# Fitting a minibinder to a NifU N-terminal domain

A phenylalanine on a helix near the target's N terminus is the landmark of this site, with a second phenylalanine beside it and a proline and a tyrosine nearby. The target is the NIF system FeS cluster assembly NifU N-terminal domain-containing protein from Legionellaceae, possibly just one domain of it.

Target sequence: MIYNNTVCDYFFSPRHVGIIELNHDLVVVFKNKQKGQGTIEFYMQCGQDRLIQKVCFKTNGNPYLIAGLEWLCRQLKGRALDKVPKIDYQLLIKELDIPVTQYPLALRVVHVFKESLILMNNRLPDEGRHS

Starting minibinder, 65 residues: MKEQLEKIYNKMLEKYGNEDVSKFLESSLDFFLENLPDDPKEQEKFLKRFEKALEKRFKEILKEQ

Predicted starting complex, target first:
């Protein structure tokens, strides 16, 4: 038996499960449905200074998906939009020691990351000019 | 251990029951088995943590309405 301590800790004690009300111009939500794989709602709030103030998620996906989304939130919170780490598939599976059977969930997490940044850049266009 | 897992499954289904919940519970069994420690005392701790985590996740999902 191989223990995956990081995935277990993030599933057992996530810090970023929740929602953000969409009553603010600098809050975005990305919703992703995949039959049989669960639903993801991913929220991001920035300030006018382009800092990520809040990130959170809701999902009914399996524990590896929950841990992946929690990991993502921990990478993003407090970062400037133009200073977020480069997050790709290989980084996520390596950092969380994701088993091969769960690699498609890692791709979903990377997709959530990319789409959420696009949505927020559309609200804060200075980033769009430099990309 | 399988008997205790069935109790958790039925408890969650009764409390939160719909088809999405049962599908999520079934997919979570792979996680449990892949990460189950070898020591019987640690298995009991792991099972309790797993059940508590599942219940909290479902409560958080159901709060949105």

Structures and outcomes alike are computed rather than measured, so every verdict on binding is a prediction.

At the outset, binder helix 2 sets Phe31 among target Val7, Cys8, Phe11, Pro63 and Tyr64, and Phe24 against target Gly61, Asn62 and Ile66. Binder helix 3 covers target Phe11, our landmark, and Phe12. Each mutant is made from the parent sequence, meaning the best design so far, and only improvements are carried forward. All replacements are in the binder.

## 1. Aspartate 20 to glutamine, glutamate 60 to phenylalanine

The takeaway for this pair is that predicted binding deteriorates. In the parent, Asp20 grazes target Asn60, and Glu60 grazes target Val17 and Lys58. The mutant cannot be placed reliably, and such light contacts do not tell us which replacement is responsible.

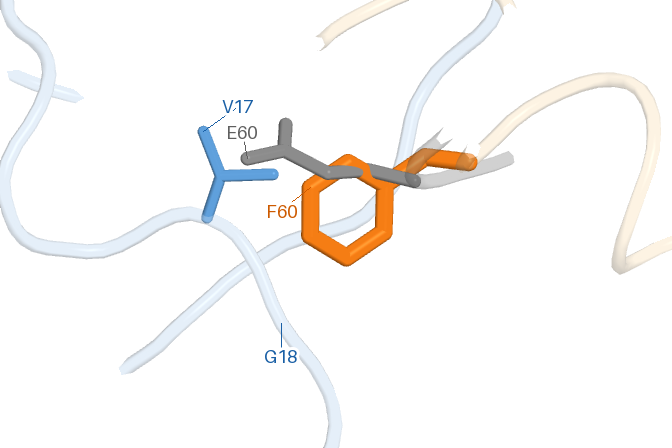
Glutamate 60 to phenylalanine near target Val17 and Gly18, with the old side chain gray, the new one orange and target residues blue. Each close-up shows one of several predicted models, with close polar atoms joined by dashes; some don't hold up in repeat predictions, and the text doesn't count them.

## 2. Proline 37 to valine, aspartate 39 to isoleucine

By the model's reckoning, this mutant is a far weaker binder than the parent sequence. Neither original loop residue steadily contacts the target, yet the docking becomes uncertain. Proline and aspartate often shape turns, so two branched hydrophobic residues may disturb the link between helices 2 and 3.

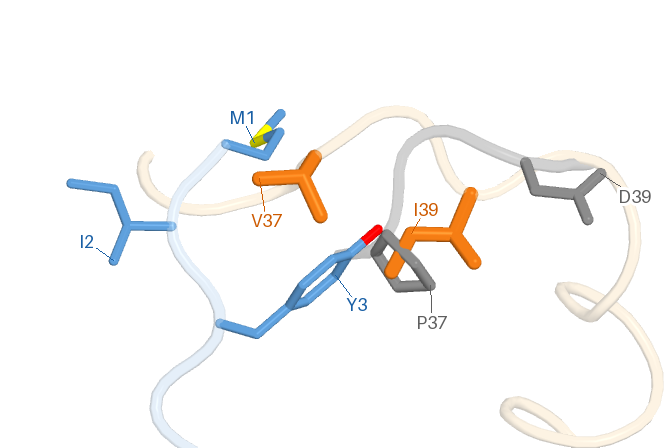
Proline 37 to valine and aspartate 39 to isoleucine, laid onto the parent's pose near target Met1, Ile2 and Tyr3.

## 3. Phenylalanine 50 to isoleucine, glutamate 60 to glutamine

The complex bearing these replacements is predicted to be about as tight as the parent's. Binder Phe50 rests on target Phe11, whereas Ile50 meets target Phe12, and Gln60 makes no lasting contact. Binder Asn35 and Arg57 lose hydrogen bonds, but Phe24 picks up target Phe11 and Pro63, perhaps compensating.

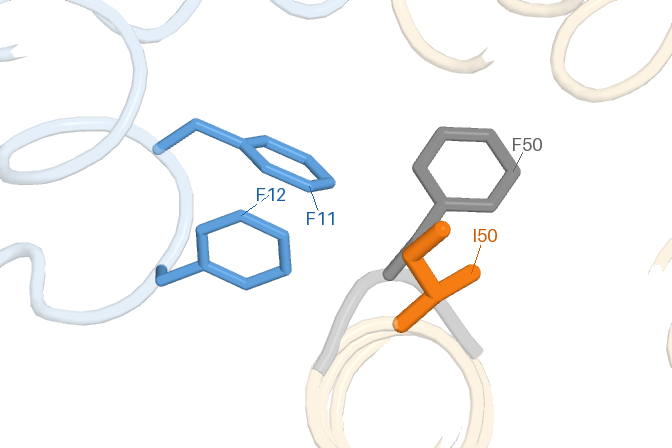
Phenylalanine 50 to isoleucine beside target Phe11 and Phe12.

## 4. Aspartate 30 to glutamine

This replacement is expected to leave the binder about as able to bind as before. Neither side chain engages the target steadily from this helix 2 position, and some packing lost elsewhere carries no evident cost.

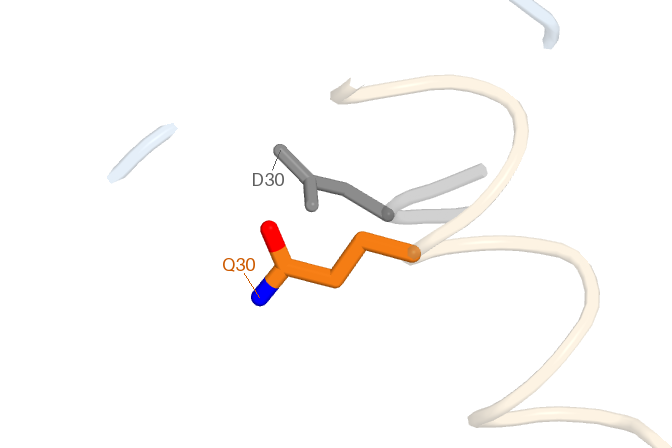
Aspartate 30 to glutamine, with no target residue close enough to draw.

## 5. Aspartate 20 to serine, asparagine 35 to proline

Were the binder to take on both, the predicted result would be a large loss of binding. Binder Asn35 lies against target Cys8 and hydrogen-bonds to target Tyr64, while the mutant has no dependable placement. Proline cannot make that side-chain bond and may distort helix 2, though Ser20 could share the blame.

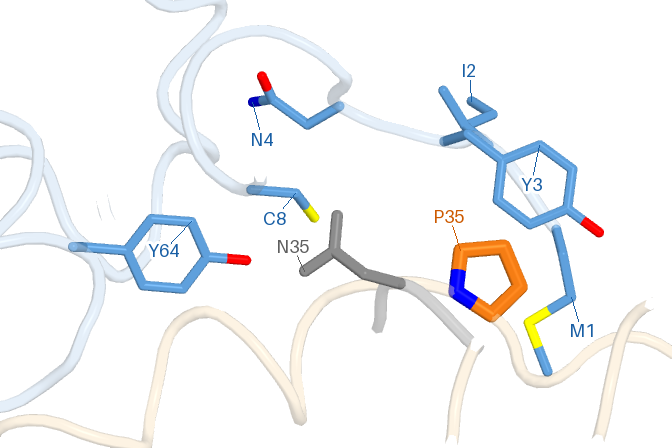
Asparagine 35 to proline, laid onto the parent's pose near target Tyr3, Cys8 and Tyr64.

## 6. Glutamate 34 to serine, aspartate 38 to lysine

Here the upshot is that modelled binding deteriorates. In the parent, Glu34 hydrogen-bonds to target Tyr64 and loop residue Asp38 brushes target Met1. Serine may be too short to reach the tyrosine, but the mutant's position is unresolved and the two effects cannot be separated.

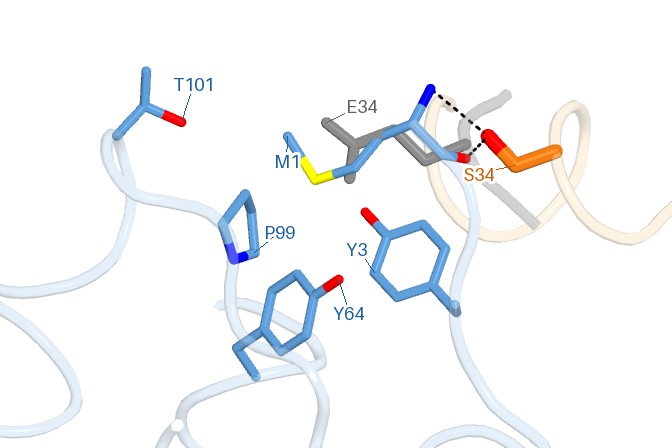
Glutamate 34 to serine near target Tyr3, Tyr64, Pro99 and Thr101.

## 7. Leucine 25 to isoleucine

The model rates this mutant a stronger binder than the parent sequence, and Ile25 is carried forward. Neither isomer holds a target contact, but the binder shifts. Its Lys23 and Phe24 gain target Gln37, and its Ser27 hydrogen-bonds to target Asn62, while some contacts with target Pro63, Tyr64 and Ile66 go. Branching closer to the backbone may alter how helix 2 sits.

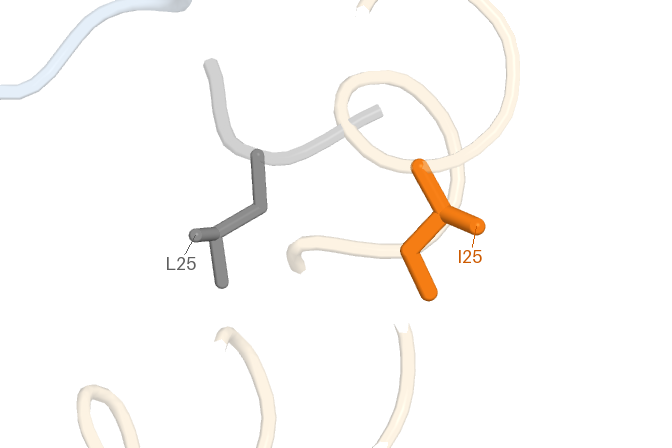
Leucine 25 to isoleucine, with the old binder laid onto the new pose and no target residue near enough to draw.

## 8. Aspartate 20 to glutamate

The complex with this replacement is predicted to be looser than the parent's. Binder Asp20 now skims target Gly36, and with glutamate no convincing arrangement emerges. The charge is unchanged, so side-chain length or backbone preference probably matters here.

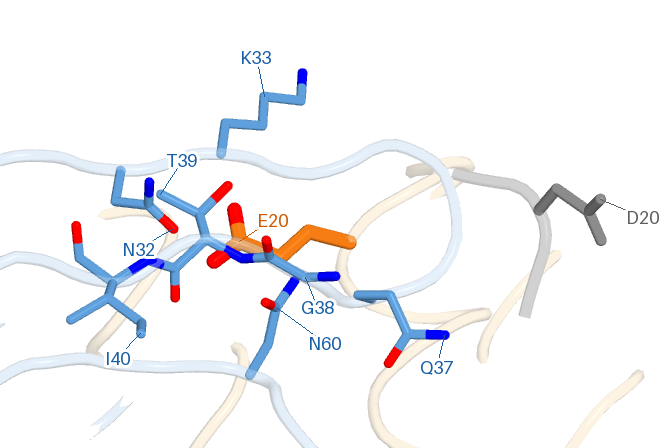
Aspartate 20 to glutamate, laid onto the parent's pose near target Lys33, Gln37, Gly38 and Asn60.

## 9. Aspartate 38 to lysine, lysine 56 to alanine

This pair is expected to leave the binder less able to bind. Neither position, in the loop or helix 3, has a steady target partner before or after. The binder moves, gaining contacts around target Phe11 and Pro63 but losing Lys23's contact with target Gln37 and Asp30's hydrogen bonds to target Thr101 and Gln102. The cause appears indirect.

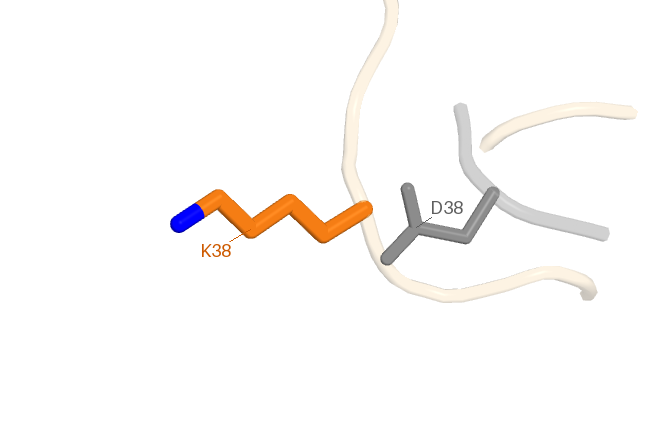
Aspartate 38 to lysine, with no target residue within drawing range.

## 10. Phenylalanine 24 to tyrosine, arginine 49 to alanine

Adopting these two would bring a large loss of computed binding. In the parent, Phe24 lies along target Gly36, Gln37, Gly38 and Gly61, and Arg49 leans on target Phe12. The mutant cannot be docked with confidence. The added hydroxyl may crowd the loops, alanine may uncover target Phe12, or both.

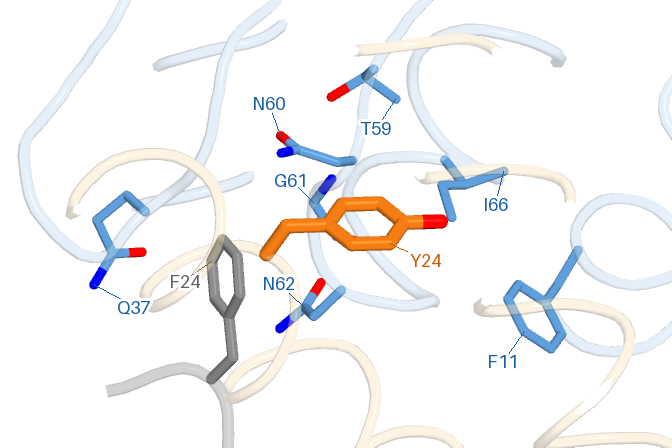
Phenylalanine 24 to tyrosine, laid onto the parent's pose near target Phe11, Gln37, Gly61 and Ile66.

## 11. Glutamate 26 to lysine

The takeaway for this charge reversal is that predicted binding declines. Neither side chain on helix 2 keeps a target contact. Binder Ser28 regains target Pro63, while binder Lys23 and Asp30 lose the same partners as in mutant 9. The contacts do not show why.

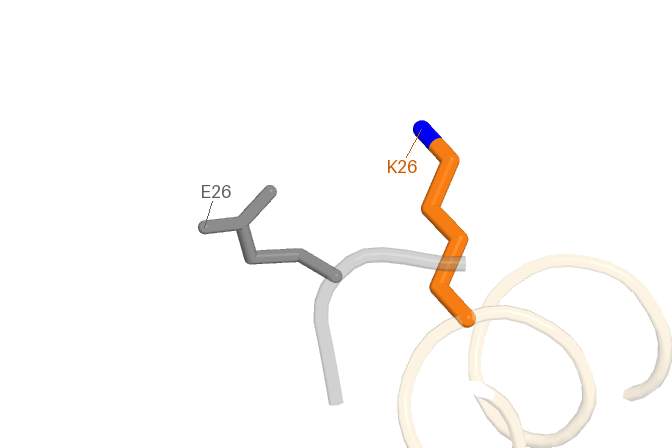
Glutamate 26 to lysine, with the old binder laid onto the new pose and no target residue close enough to show.

## 12. Phenylalanine 24 to serine, glutamate 64 to histidine

By the model's reckoning, this mutant binds more strongly than the parent sequence, and both replacements are kept. Where the ring lay against the target's loops, Ser24 hydrogen-bonds to the backbone of target Asn60 and Asn62. The backbones of binder Asp20, Lys23 and Ser24 also bond to target Gly36, suggesting that a small side chain lets the main chains meet. Binder Asp30 loses its hydrogen bonds here too, so they seem dispensable.

Near the binder's C terminus, Glu64 forms a salt bridge with target Lys31 but sits near the like charge of target Glu41. His64 instead hydrogen-bonds to that glutamate and touches target Ile19, plausibly relieving repulsion. This mutant alone cannot divide the credit.

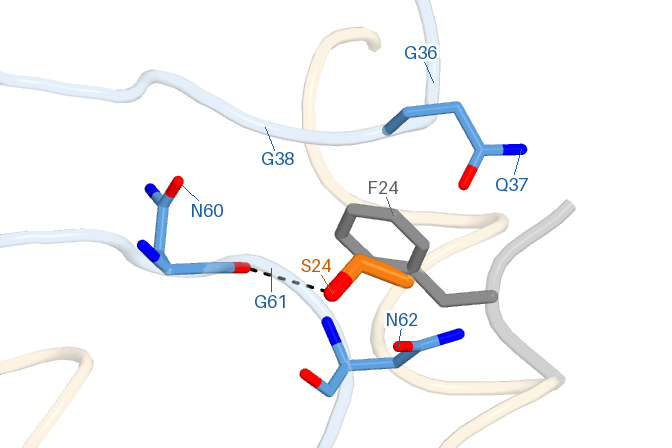
Phenylalanine 24 to serine among target Gly36 to Gly38 and Asn60 to Asn62.

## 13. Serine 24 to phenylalanine

The complex with this reversion is modelled as looser than the parent's. The ring contacts both target loops, but serine's hydrogen bonds disappear, along with backbone bonds from binder Asp20 and Lys23. Since His64 stays, this isolates a contribution from Ser24 in this setting.

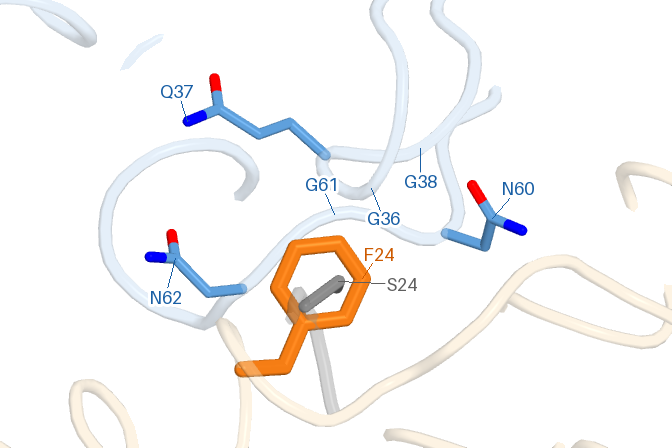
Serine 24 to phenylalanine among target Gly36 to Gly38 and Asn60 to Asn62.

## 14. Aspartate 20 to glutamate

In the present parent, this replacement is expected to leave the binder far less able to bind. Asp20 makes backbone hydrogen bonds with target Gly36, Gln37 and Gly38, whereas Glu20 only brushes target Lys35 and Gly36. Binder His64 also loses target Glu41. As mutant 8 suggests, aspartate may support a local geometry that glutamate cannot.

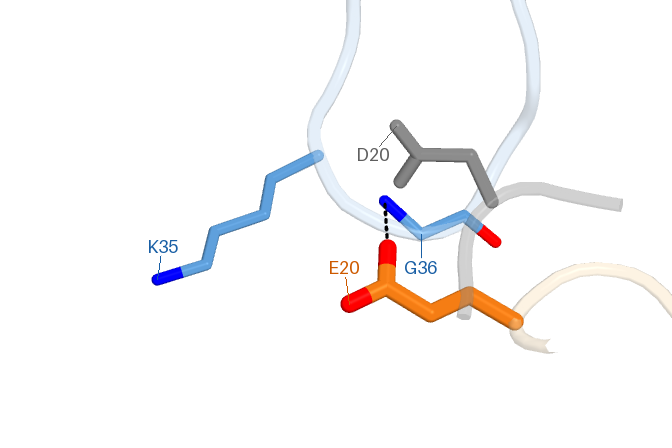
Aspartate 20 to glutamate near target Lys35 and Gly36, with the old binder laid onto the new pose.

## 15. Serine 24 to phenylalanine, serine 27 to glutamate

Were the binder to take on both, predicted binding would fall steeply. The binder shifts, putting Phe24 on target Gly61 and Ile66 and breaking backbone bonds to target Gly36 and Gln37. Glu27 still touches target Asn62 but lacks Ser27's hydrogen bond. The loss exceeds that of mutant 13, implying an added cost from glutamate.

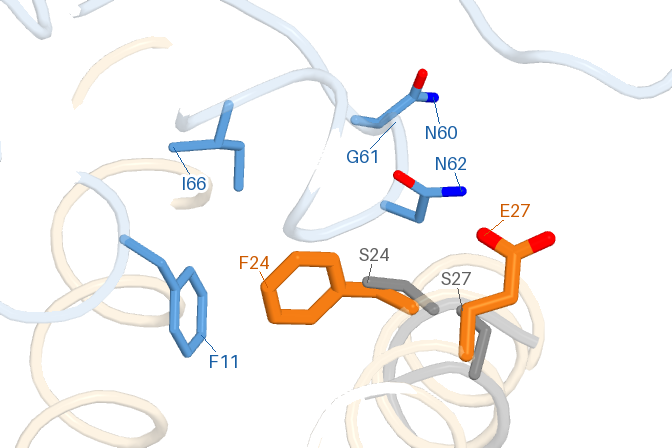
Serine 24 to phenylalanine and serine 27 to glutamate near target Gly61, Asn62 and Ile66, with the old binder laid onto the new pose.

## 16. Serine 24 to phenylalanine, lysine 63 to glycine

The upshot for this pair is that computed binding deteriorates. Phe24 trades serine's hydrogen bonds for contact with target Gln37, Gly38, Asn60 and Gly61. Binder position 63, in the tail, has no steady partner either way, and the result resembles the reversion alone.

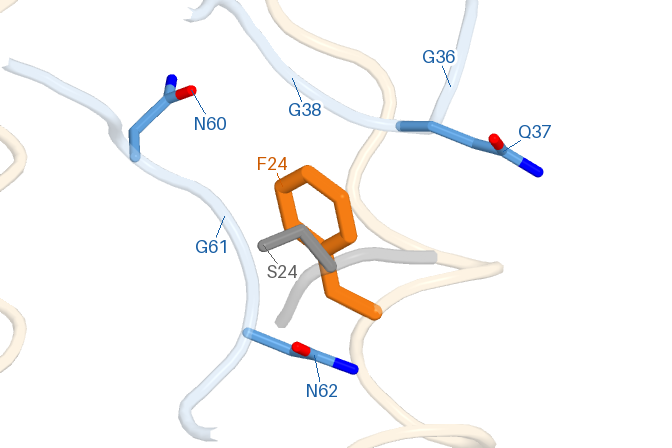
Serine 24 to phenylalanine beside target Gln37, Gly38, Asn60 and Gly61.

## 17. Glutamate 44 to glutamine

The model makes this mutant about as good a binder as the parent sequence, which stays. Neither residue on helix 3 engages the target steadily. A salt bridge appears between binder Asp20 and target Lys33, without evident benefit.

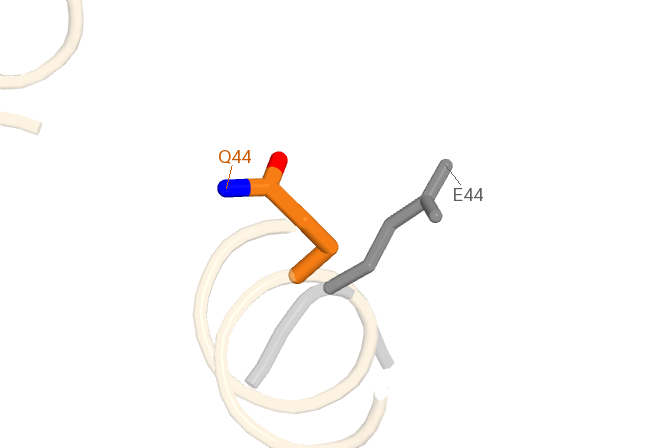
Glutamate 44 to glutamine, with no target residue near enough to draw.

## 18. Phenylalanine 31 to lysine, glutamate 60 to aspartate

The complex bearing these replacements is predicted to be far looser than the parent's. Binder Phe31 nestles among target Val7, Cys8, Pro63 and Tyr64, and binder Glu60 contacts target Lys58. The mutant has no trustworthy placement. A charge in that hydrophobic patch is the likelier culprit, although the replacements are not separated.

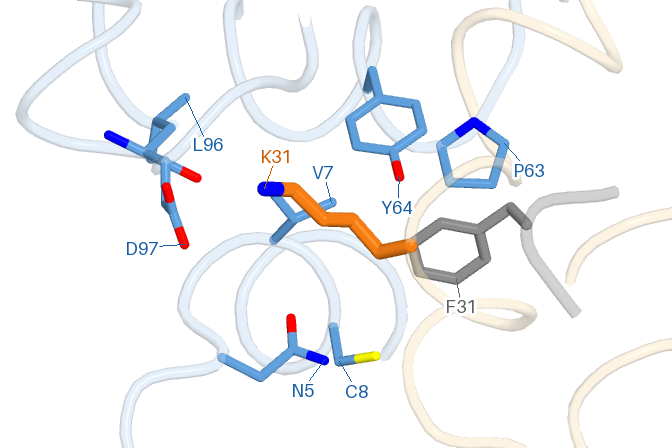
Phenylalanine 31 to lysine, laid onto the parent's pose near target Val7, Cys8, Pro63 and Tyr64.

## 19. Serine 24 to phenylalanine, phenylalanine 58 to leucine

This pair is expected to leave the binder better able to bind, and both are kept. Phe58 on helix 3 touches target Asn60, whereas Leu58 has no steady contact. The binder shifts, giving up backbone bonds to target Gly36 and Gln37, and Phe24 settles on target Gly61 and Ile66. Binder Phe31, Asn35 and Phe46 regain target Phe11, Tyr64 and Cys8, respectively.

Because Phe24 alone fares worse in mutant 13, Leu58 makes the difference in this background. The smaller side chain may let the helices seat better over the aromatic patch.

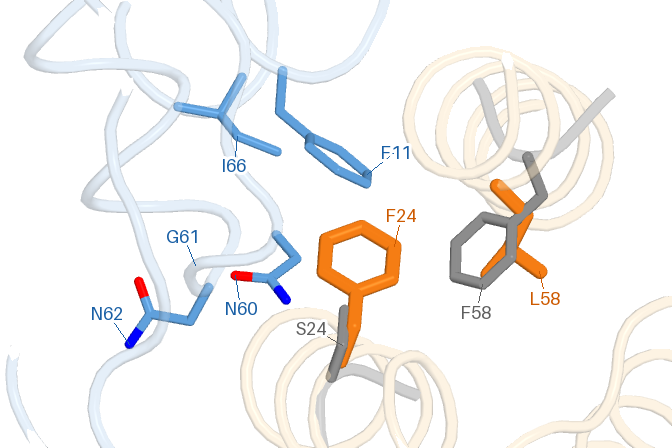
Serine 24 to phenylalanine and phenylalanine 58 to leucine near target Phe11, Asn60, Gly61 and Ile66, with the old binder laid onto the new pose.

## What this target wants from a binder

Mutant 19 is the best design overall, with a confidently modelled interface and far better predicted binding than the start. Its net replacements are leucine 25 to isoleucine, phenylalanine 58 to leucine and glutamate 64 to histidine.

Final sequence: MKEQLEKIYNKMLEKYGNEDVSKFIESSLDFFLENLPDDPKEQEKFLKRFEKALEKRLKEILKHQ

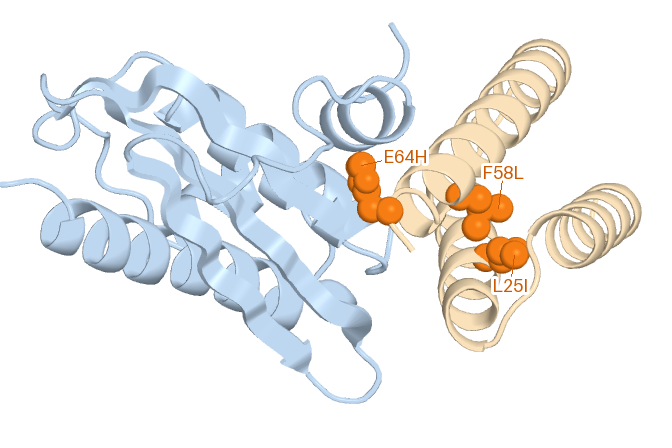
The final complex, with the target pale blue, the binder pale orange and side chains that differ from the start as orange spheres.

The predictions favor hydrophobic cover for target Cys8, Phe11 and Phe12, supplied by binder Phe31, Phe46, Phe50 and Ala53, with Arg49 alongside. Polar groups line the rim: binder Arg57 bonds to the backbone of target Phe11 and Phe12, and binder Glu34 and Asn35 bond to target Tyr64.

Facing the target's loops, they favor aspartate at binder position 20 and serine over glutamate at 27. Position 24 depends on context: serine does better alongside Phe58, but phenylalanine with Leu58 does better still. Ile25 and Leu58 help without steady target contacts, probably by adjusting how the helices sit. His64 rests on target Ile19, though its own contribution is never isolated.

The predictions argue against glutamate at binder position 20 and lysine at 26. On the less certain evidence of paired replacements, they also discourage a charge at 31, tyrosine at 24, proline at 35 and branched hydrophobic residues at loop positions 37 and 39.